# Side-chain replacements in a minibinder against an ArsR family regulator

Target, a bacterial ArsR family transcriptional regulator: MKGVDLEKARREETRWRILKALDAGRPHSVTEALLLSVLDDVHLSVTELELRRELDYLEDRGLVHIHGKDDNDWQADLTRDGVDVVEYTVSVEPGIARPPKNR

Starting design, a 73-residue minibinder: ETVLERIRRRLEAHGLSPSTIRQIMIFARIILKEYGDDERVLRAARKVLRRMFGDEAAEVDEELEEEERRARQ

Structure prediction before any mutation:
């Protein structure tokens, strides 16, 4: 299969699964340990470093808030824009593998 | 009594903090939605419990293990 970057596709799926897990945790923050467990359960096992890269990616896009970085105890929750993405009230930018709602 | 209610009750009975219980219950809800299967929900809750607490959670983990076995039939 040519033209497909499987690692890029994996990162994009990981970002979506993170958003869905944070949605399930509203209105509370979700810990890094829980996110690792969720991703592992859906066969997207990532290292702590990889998870933090994807959380930073989502924060840079304004979709999540990250707490506890200074204490090395990361937790995250959705911003208002992040909620809009998971609720399909806005279009999603490239880089997040959100499945079609109606198709 | 639902599997989620049973898990929560056992965690509370062992004195886990509310914030810890909340995290475990978030994960359990995700798994229940994805699979609809009490055995998988129990297995997932145990996985998070062991990851977060290791040997300190041994008693509640043993109780959930027994519940998981019963769900397997």

The site on the target is mostly helical. Target residues A21, A24, G25, A33, L34, L36 and V38 offer a largely nonpolar surface, accompanied by the polar S37 and the charged R17, D40 and D41. A target loop contributes H28, S29, V30 and T31.

Every structure and binding effect described here is a computational prediction, not a measurement. Each candidate is made from the running best and compared with it. Initially that is the starting design, which cannot be placed on the target with confidence. Residues belong to the binder unless assigned to the target.

## Side chains along helices 2 and 3

The first candidate, I31V in helix 2 with R51M in helix 3, is predicted to be damaging. It shortens a branched side chain and removes a positive charge. Neither design has a reliable pose, so contacts cannot explain the decline.

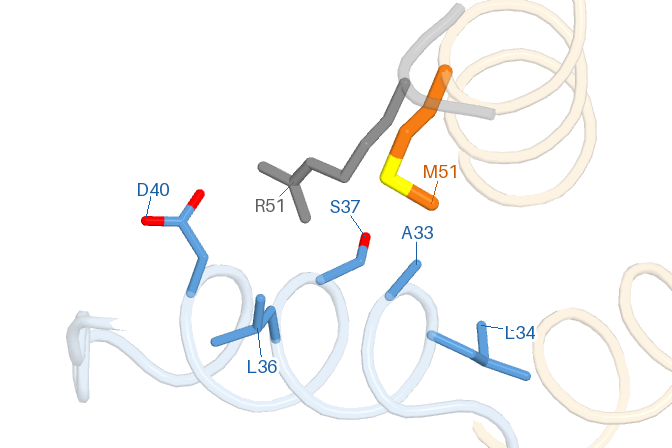
R51M beside target A33, L36, S37 and D40, with the old side chain gray, the new one orange and target residues blue. Throughout, dashed lines are the polar contacts of just the one model drawn; the text goes by what most predictions agree on, which may be fewer bonds.

R22Q with I26S, both in helix 2, underperforms in silico. Position 22 loses its charge, and position 26 trades hydrophobic bulk for a small hydroxyl group. Either loss could matter, but the binding geometry remains unresolved.

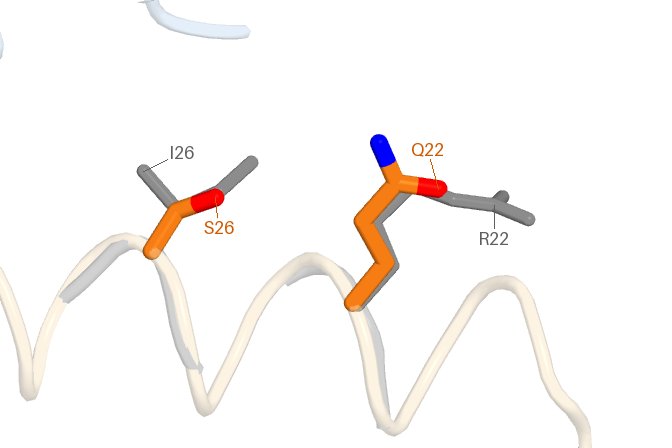
R22Q and I26S, with the old binder laid onto the new pose and no target residue close enough to draw.

Combining Q23V and Y35F in helix 2 is predicted to be damaging. Both replacements remove groups capable of hydrogen bonding, an amide and a hydroxyl, although no target partner can be assigned to either in this comparison.

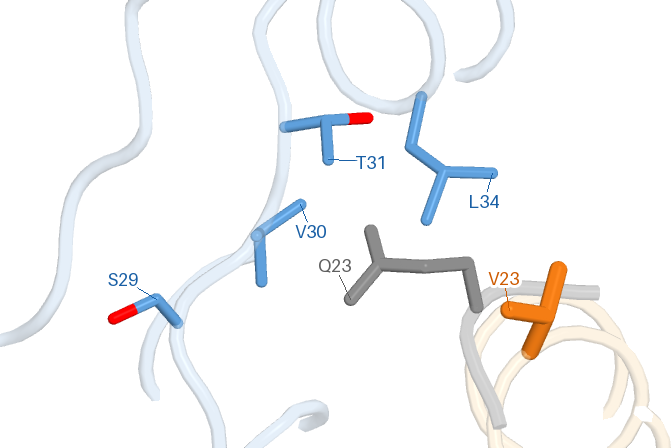
Q23V with target S29, V30, T31 and L34.

A candidate carrying F27V in helix 2 and K47M in helix 3 underperforms in silico. Valine offers much less surface than an aromatic ring, while methionine keeps a long chain without lysine's charge. The uncertain placement leaves the cause open.

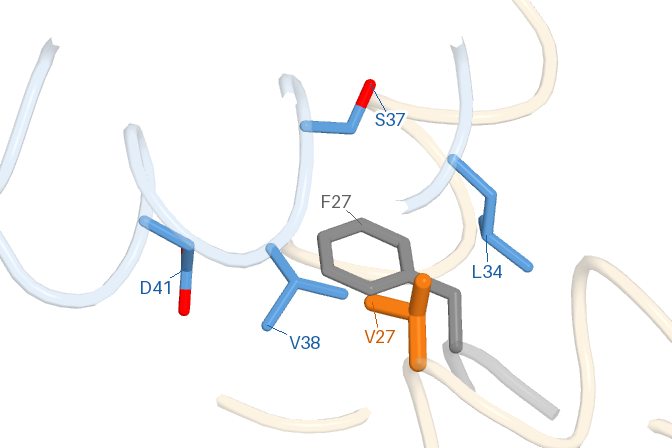
F27V with target L34, S37, V38 and D41.

F27Y with I31L is predicted to be tolerated, leaving the running best unchanged. Position 27 stays aromatic and position 31 stays aliphatic. This conserved chemistry may account for the similar result, though there are no dependable contacts to confirm it.

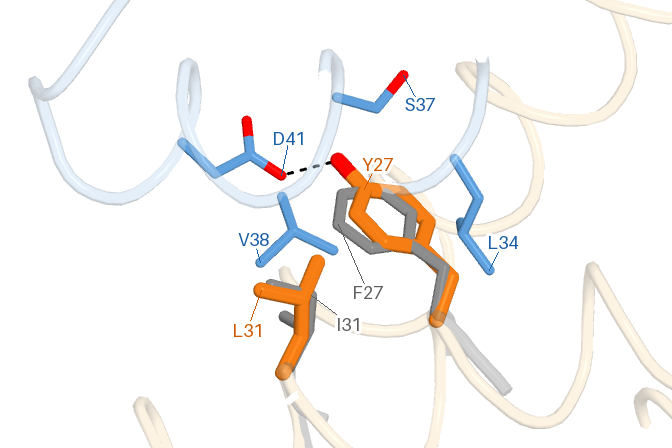
F27Y and I31L with target L34, S37, V38 and D41.

Pairing Q23I with I31K is predicted to be damaging. Helix 2 becomes hydrophobic at a polar position and charged at a hydrophobic one, and its orientation on the target is still unsettled.

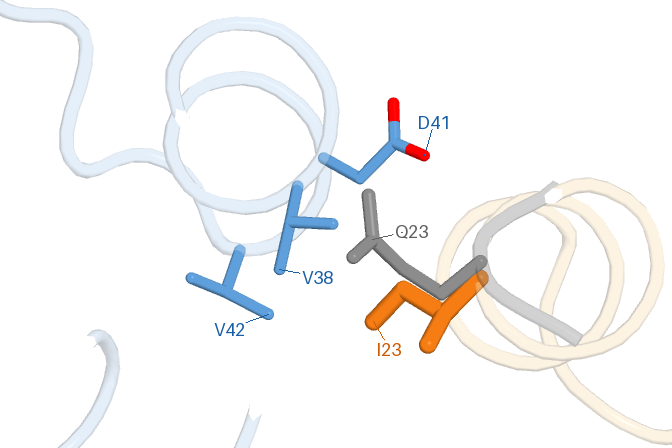
Q23I near target V38, D41 and V42, with the old binder laid onto the new pose.

With R22H and I26Q, the design underperforms in silico. As with R22Q and I26S, a long cation is lost and a nonpolar side chain turns polar. At least one of the original properties may be useful, although no trustworthy pose shows how.

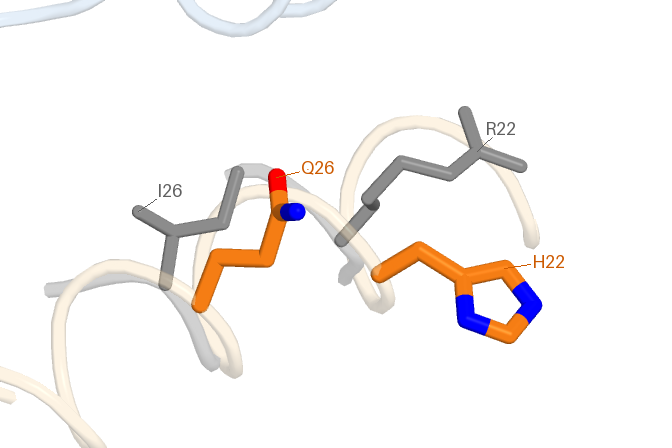
R22H and I26Q, with the old binder superposed on the new pose and no target residue near enough to show.

I26Y together with R51H is predicted to be damaging. Rings replace a compact aliphatic group in helix 2 and a flexible charged chain in helix 3. The modelled complex is too uncertain to say whether shape or charge is responsible.

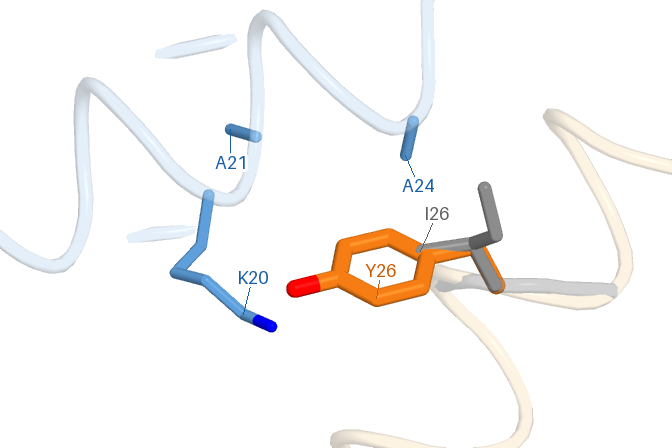
I26Y near target K20, A21 and A24, with the old binder laid onto the new pose.

The helix 2 pair Q23M and E34S underperforms in silico. Methionine lacks glutamine's amide, and serine is uncharged and less favorable to a helix than glutamate. Contacts again offer no explanation.

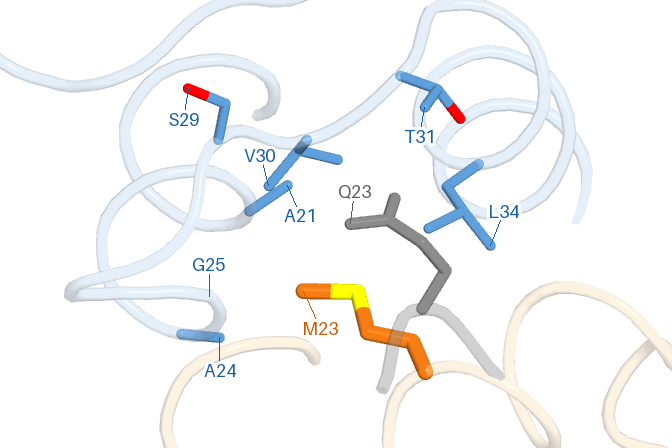
Q23M with target residues including A24, S29, V30, T31 and L34.

Introducing Q23Y with K47M is predicted to be damaging, and yields no reliable placement. Branched, flexible and aromatic substitutes for Q23 have now all appeared in poorer candidates. This suggests a preference for glutamine, though a second replacement accompanies each.

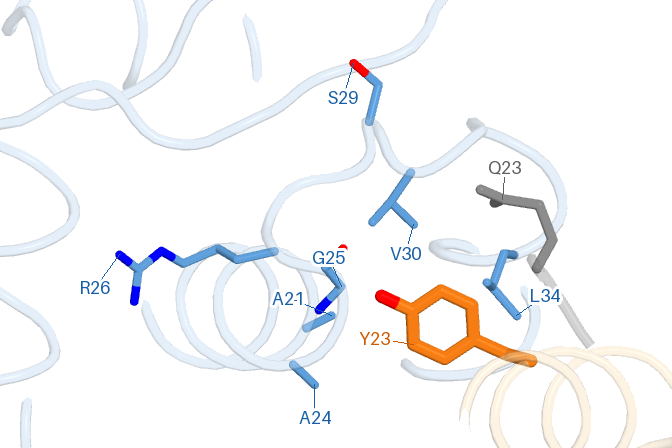
Q23Y with target residues including A24, G25, S29, V30 and L34.

## Helix 3 and its neighbors in helix 2

V48T with R51K, both in helix 3, is predicted to be neutral and is not carried forward. Threonine resembles valine in shape, and lysine retains the positive charge. These similarities may explain the tolerance, but the interface remains undefined.

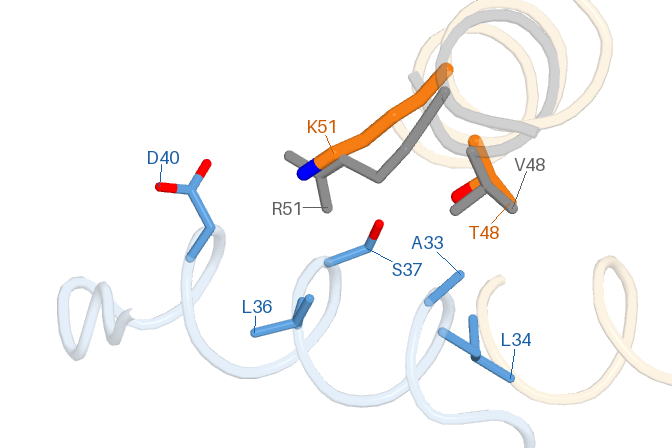
V48T and R51K with target A33, L34, L36, S37 and D40.

I31V with D38P performs about as well as the running best in silico and is not retained. Position 31 shrinks a little, and proline replaces an acid early in helix 3, where helices accommodate it most easily. No settled pose emerges.

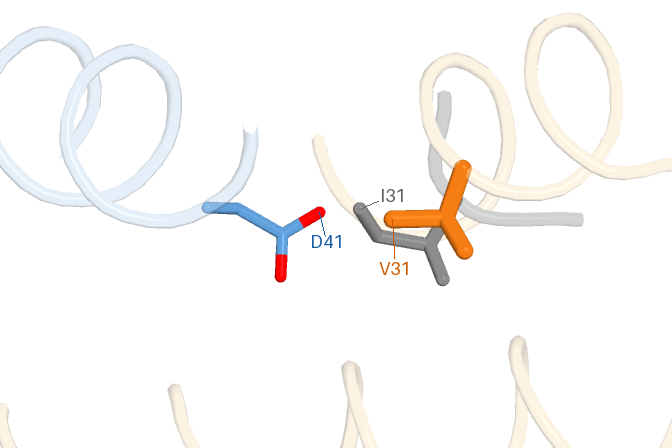
I31V with target D41.

The combination of I31V and K47M is predicted to be tolerated, without defining a pose or displacing the running best. Each replacement also occurs in poorer candidates above, so a pair's outcome is weak evidence about either member alone.

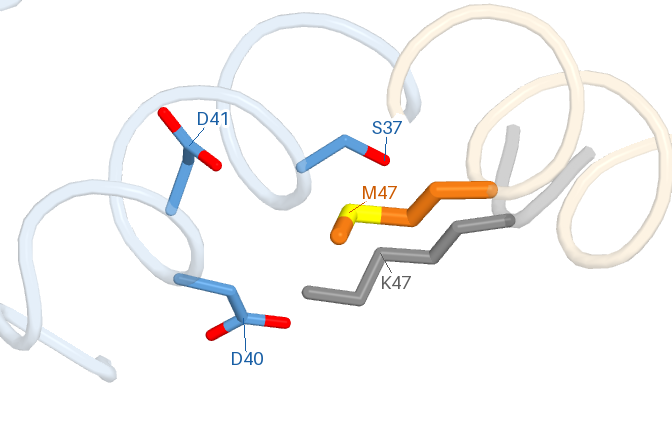
K47M with target S37, D40 and D41.

## The early and middle turns of helix 2

R22D with F27W underperforms in silico. The charge at position 22 is reversed and the ring at position 27 is enlarged. Without a credible arrangement on the target, electrostatic and steric effects cannot be separated.

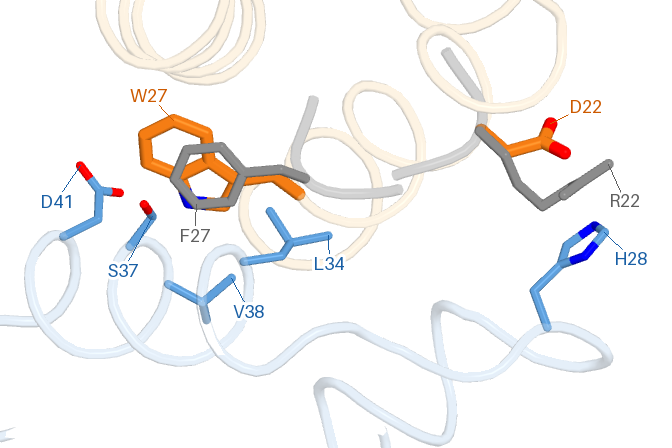
R22D and F27W with target H28, L34, S37, V38 and D41.

Q23V combined with I30T is predicted to be damaging. Position 23 again loses its amide, while position 30 becomes smaller and more polar. No contacts can be assigned, and the starting design remains the running best.

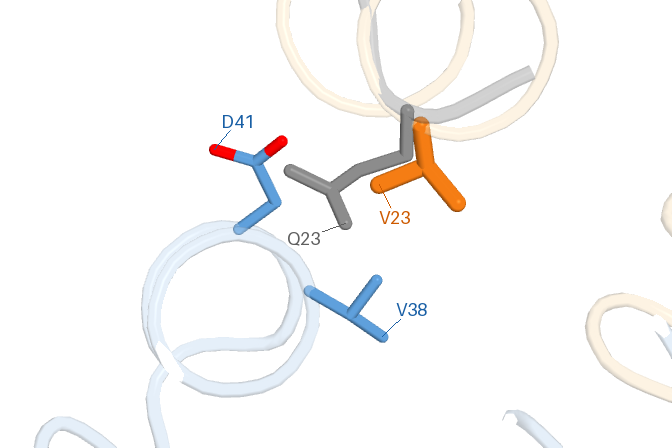
Q23V near target V38 and D41, with the old binder laid onto the new pose.

## The periphery in helices 3 and 4

D38P in helix 3 with A58P in helix 4 is predicted to be advantageous, and this candidate becomes the running best. The binder now takes a defined position on the target, yet neither proline keeps a steady contact with it. Because proline restricts the backbone, an indirect effect on the arrangement of the helices is plausible. D38P is neutral alongside I31V, but A58P is never tested alone, so the gain belongs to the pair.

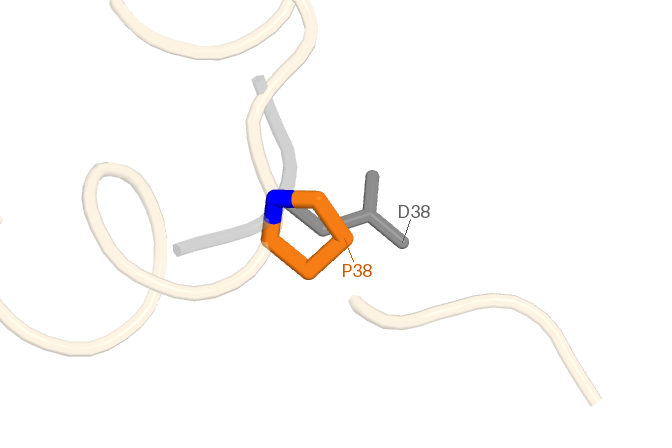
D38P, with no target residue close enough to draw.

## The target loop and the adjoining helix

On the background of both prolines, R22S with R51Y is predicted to be strongly damaging and is discarded. In the running best, R22 rests against target H28, while R51 lies along target A33 and L36 and hydrogen bonds to target S37. After replacement, the binder can no longer be placed reliably. Arginine combines a long packing surface with a polar tip. Serine may be too short and tyrosine too rigid to reproduce this, although their effects are not separated.

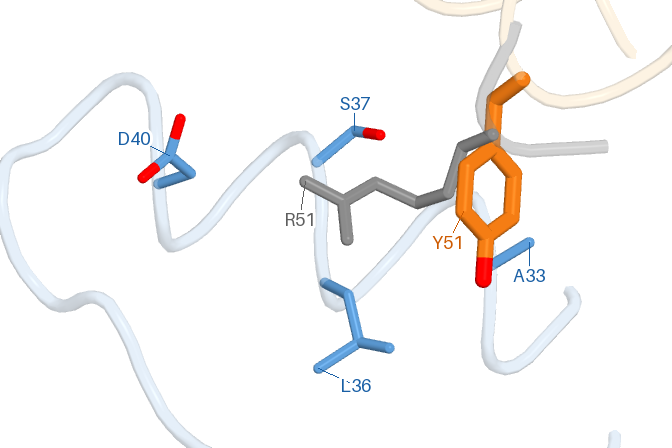
R51Y with target A33, L36, S37 and D40.

Y35H in helix 2 with V48L in helix 3 outperforms the running best by a wide margin in silico, and both replacements are kept. H35 preserves the hydrogen bond that Y35 makes to target D41, using a smaller ring. V48 only grazes target S37, whereas L48 settles against target A33, plausibly because leucine has the reach to meet that small nonpolar side chain.

Contacts also shift elsewhere. Q23 gains packing against target L34, R51 gains a salt bridge to target D40, and R29 loses its hydrogen bond to the backbone of target A24. The gain may therefore reflect a better seating of both helices, and neither replacement can be credited alone.

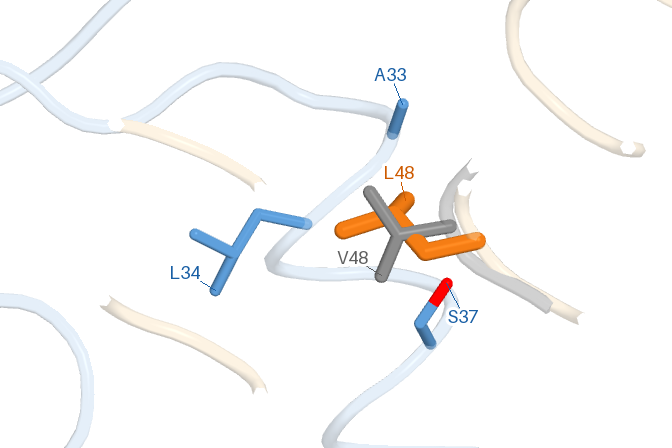
V48L with target A33, L34 and S37.

## The interface as a whole

The best design overall carries Y35H, D38P, V48L and A58P, and far outperforms the starting design in silico.

Its sequence is: ETVLERIRRRLEAHGLSPSTIRQIMIFARIILKEHGDPERVLRAARKLLRRMFGDEAPEVDEELEEEERRARQ

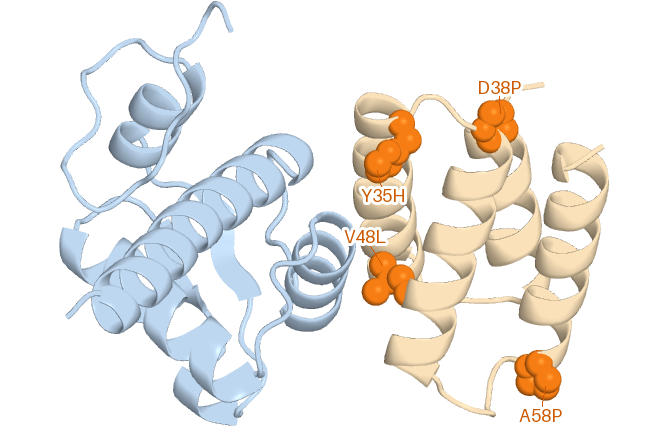
The final complex, with the target pale blue, the binder pale orange and the side chains of Y35H, D38P, V48L and A58P as orange spheres.

The predictions favor a hydrophobic face on helix 2, matched to the target's nonpolar surface. Aliphatic I26 covers target A24, G25 and L34, aromatic F27 meets target L34, S37 and V38, and I30 sits against target A21, A24 and V38. From helix 3, L48 extends this packing to target A33.

Around that core, they favor polar side chains with enough reach to find a partner. R22 both leans on and hydrogen bonds to target H28. Q23 hydrogen bonds to the backbone of target S29 and T31 and to the side chain of that threonine, while nestling against target V30, T31 and L34. Target D41 receives a hydrogen bond from H35, a salt bridge from R40 and packing from I31. R51 runs across target A33 and L36 to bond with target S37 and D40. Away from these contacts, the predictions favor keeping P38 and P58 together.

The predictions disfavor every candidate that replaces R22, Q23, I26 or I30, and every one that removes the positive charge at position 51. At position 27, tyrosine appears in a tolerated pair, but valine and tryptophan appear only in damaging ones. All of these tests involve paired replacements, and most lack a reliable pose, so the guidance is an inference: avoid making the hydrophobic face polar, and avoid stripping the amide and positive charges that meet the target's loop and acidic residues.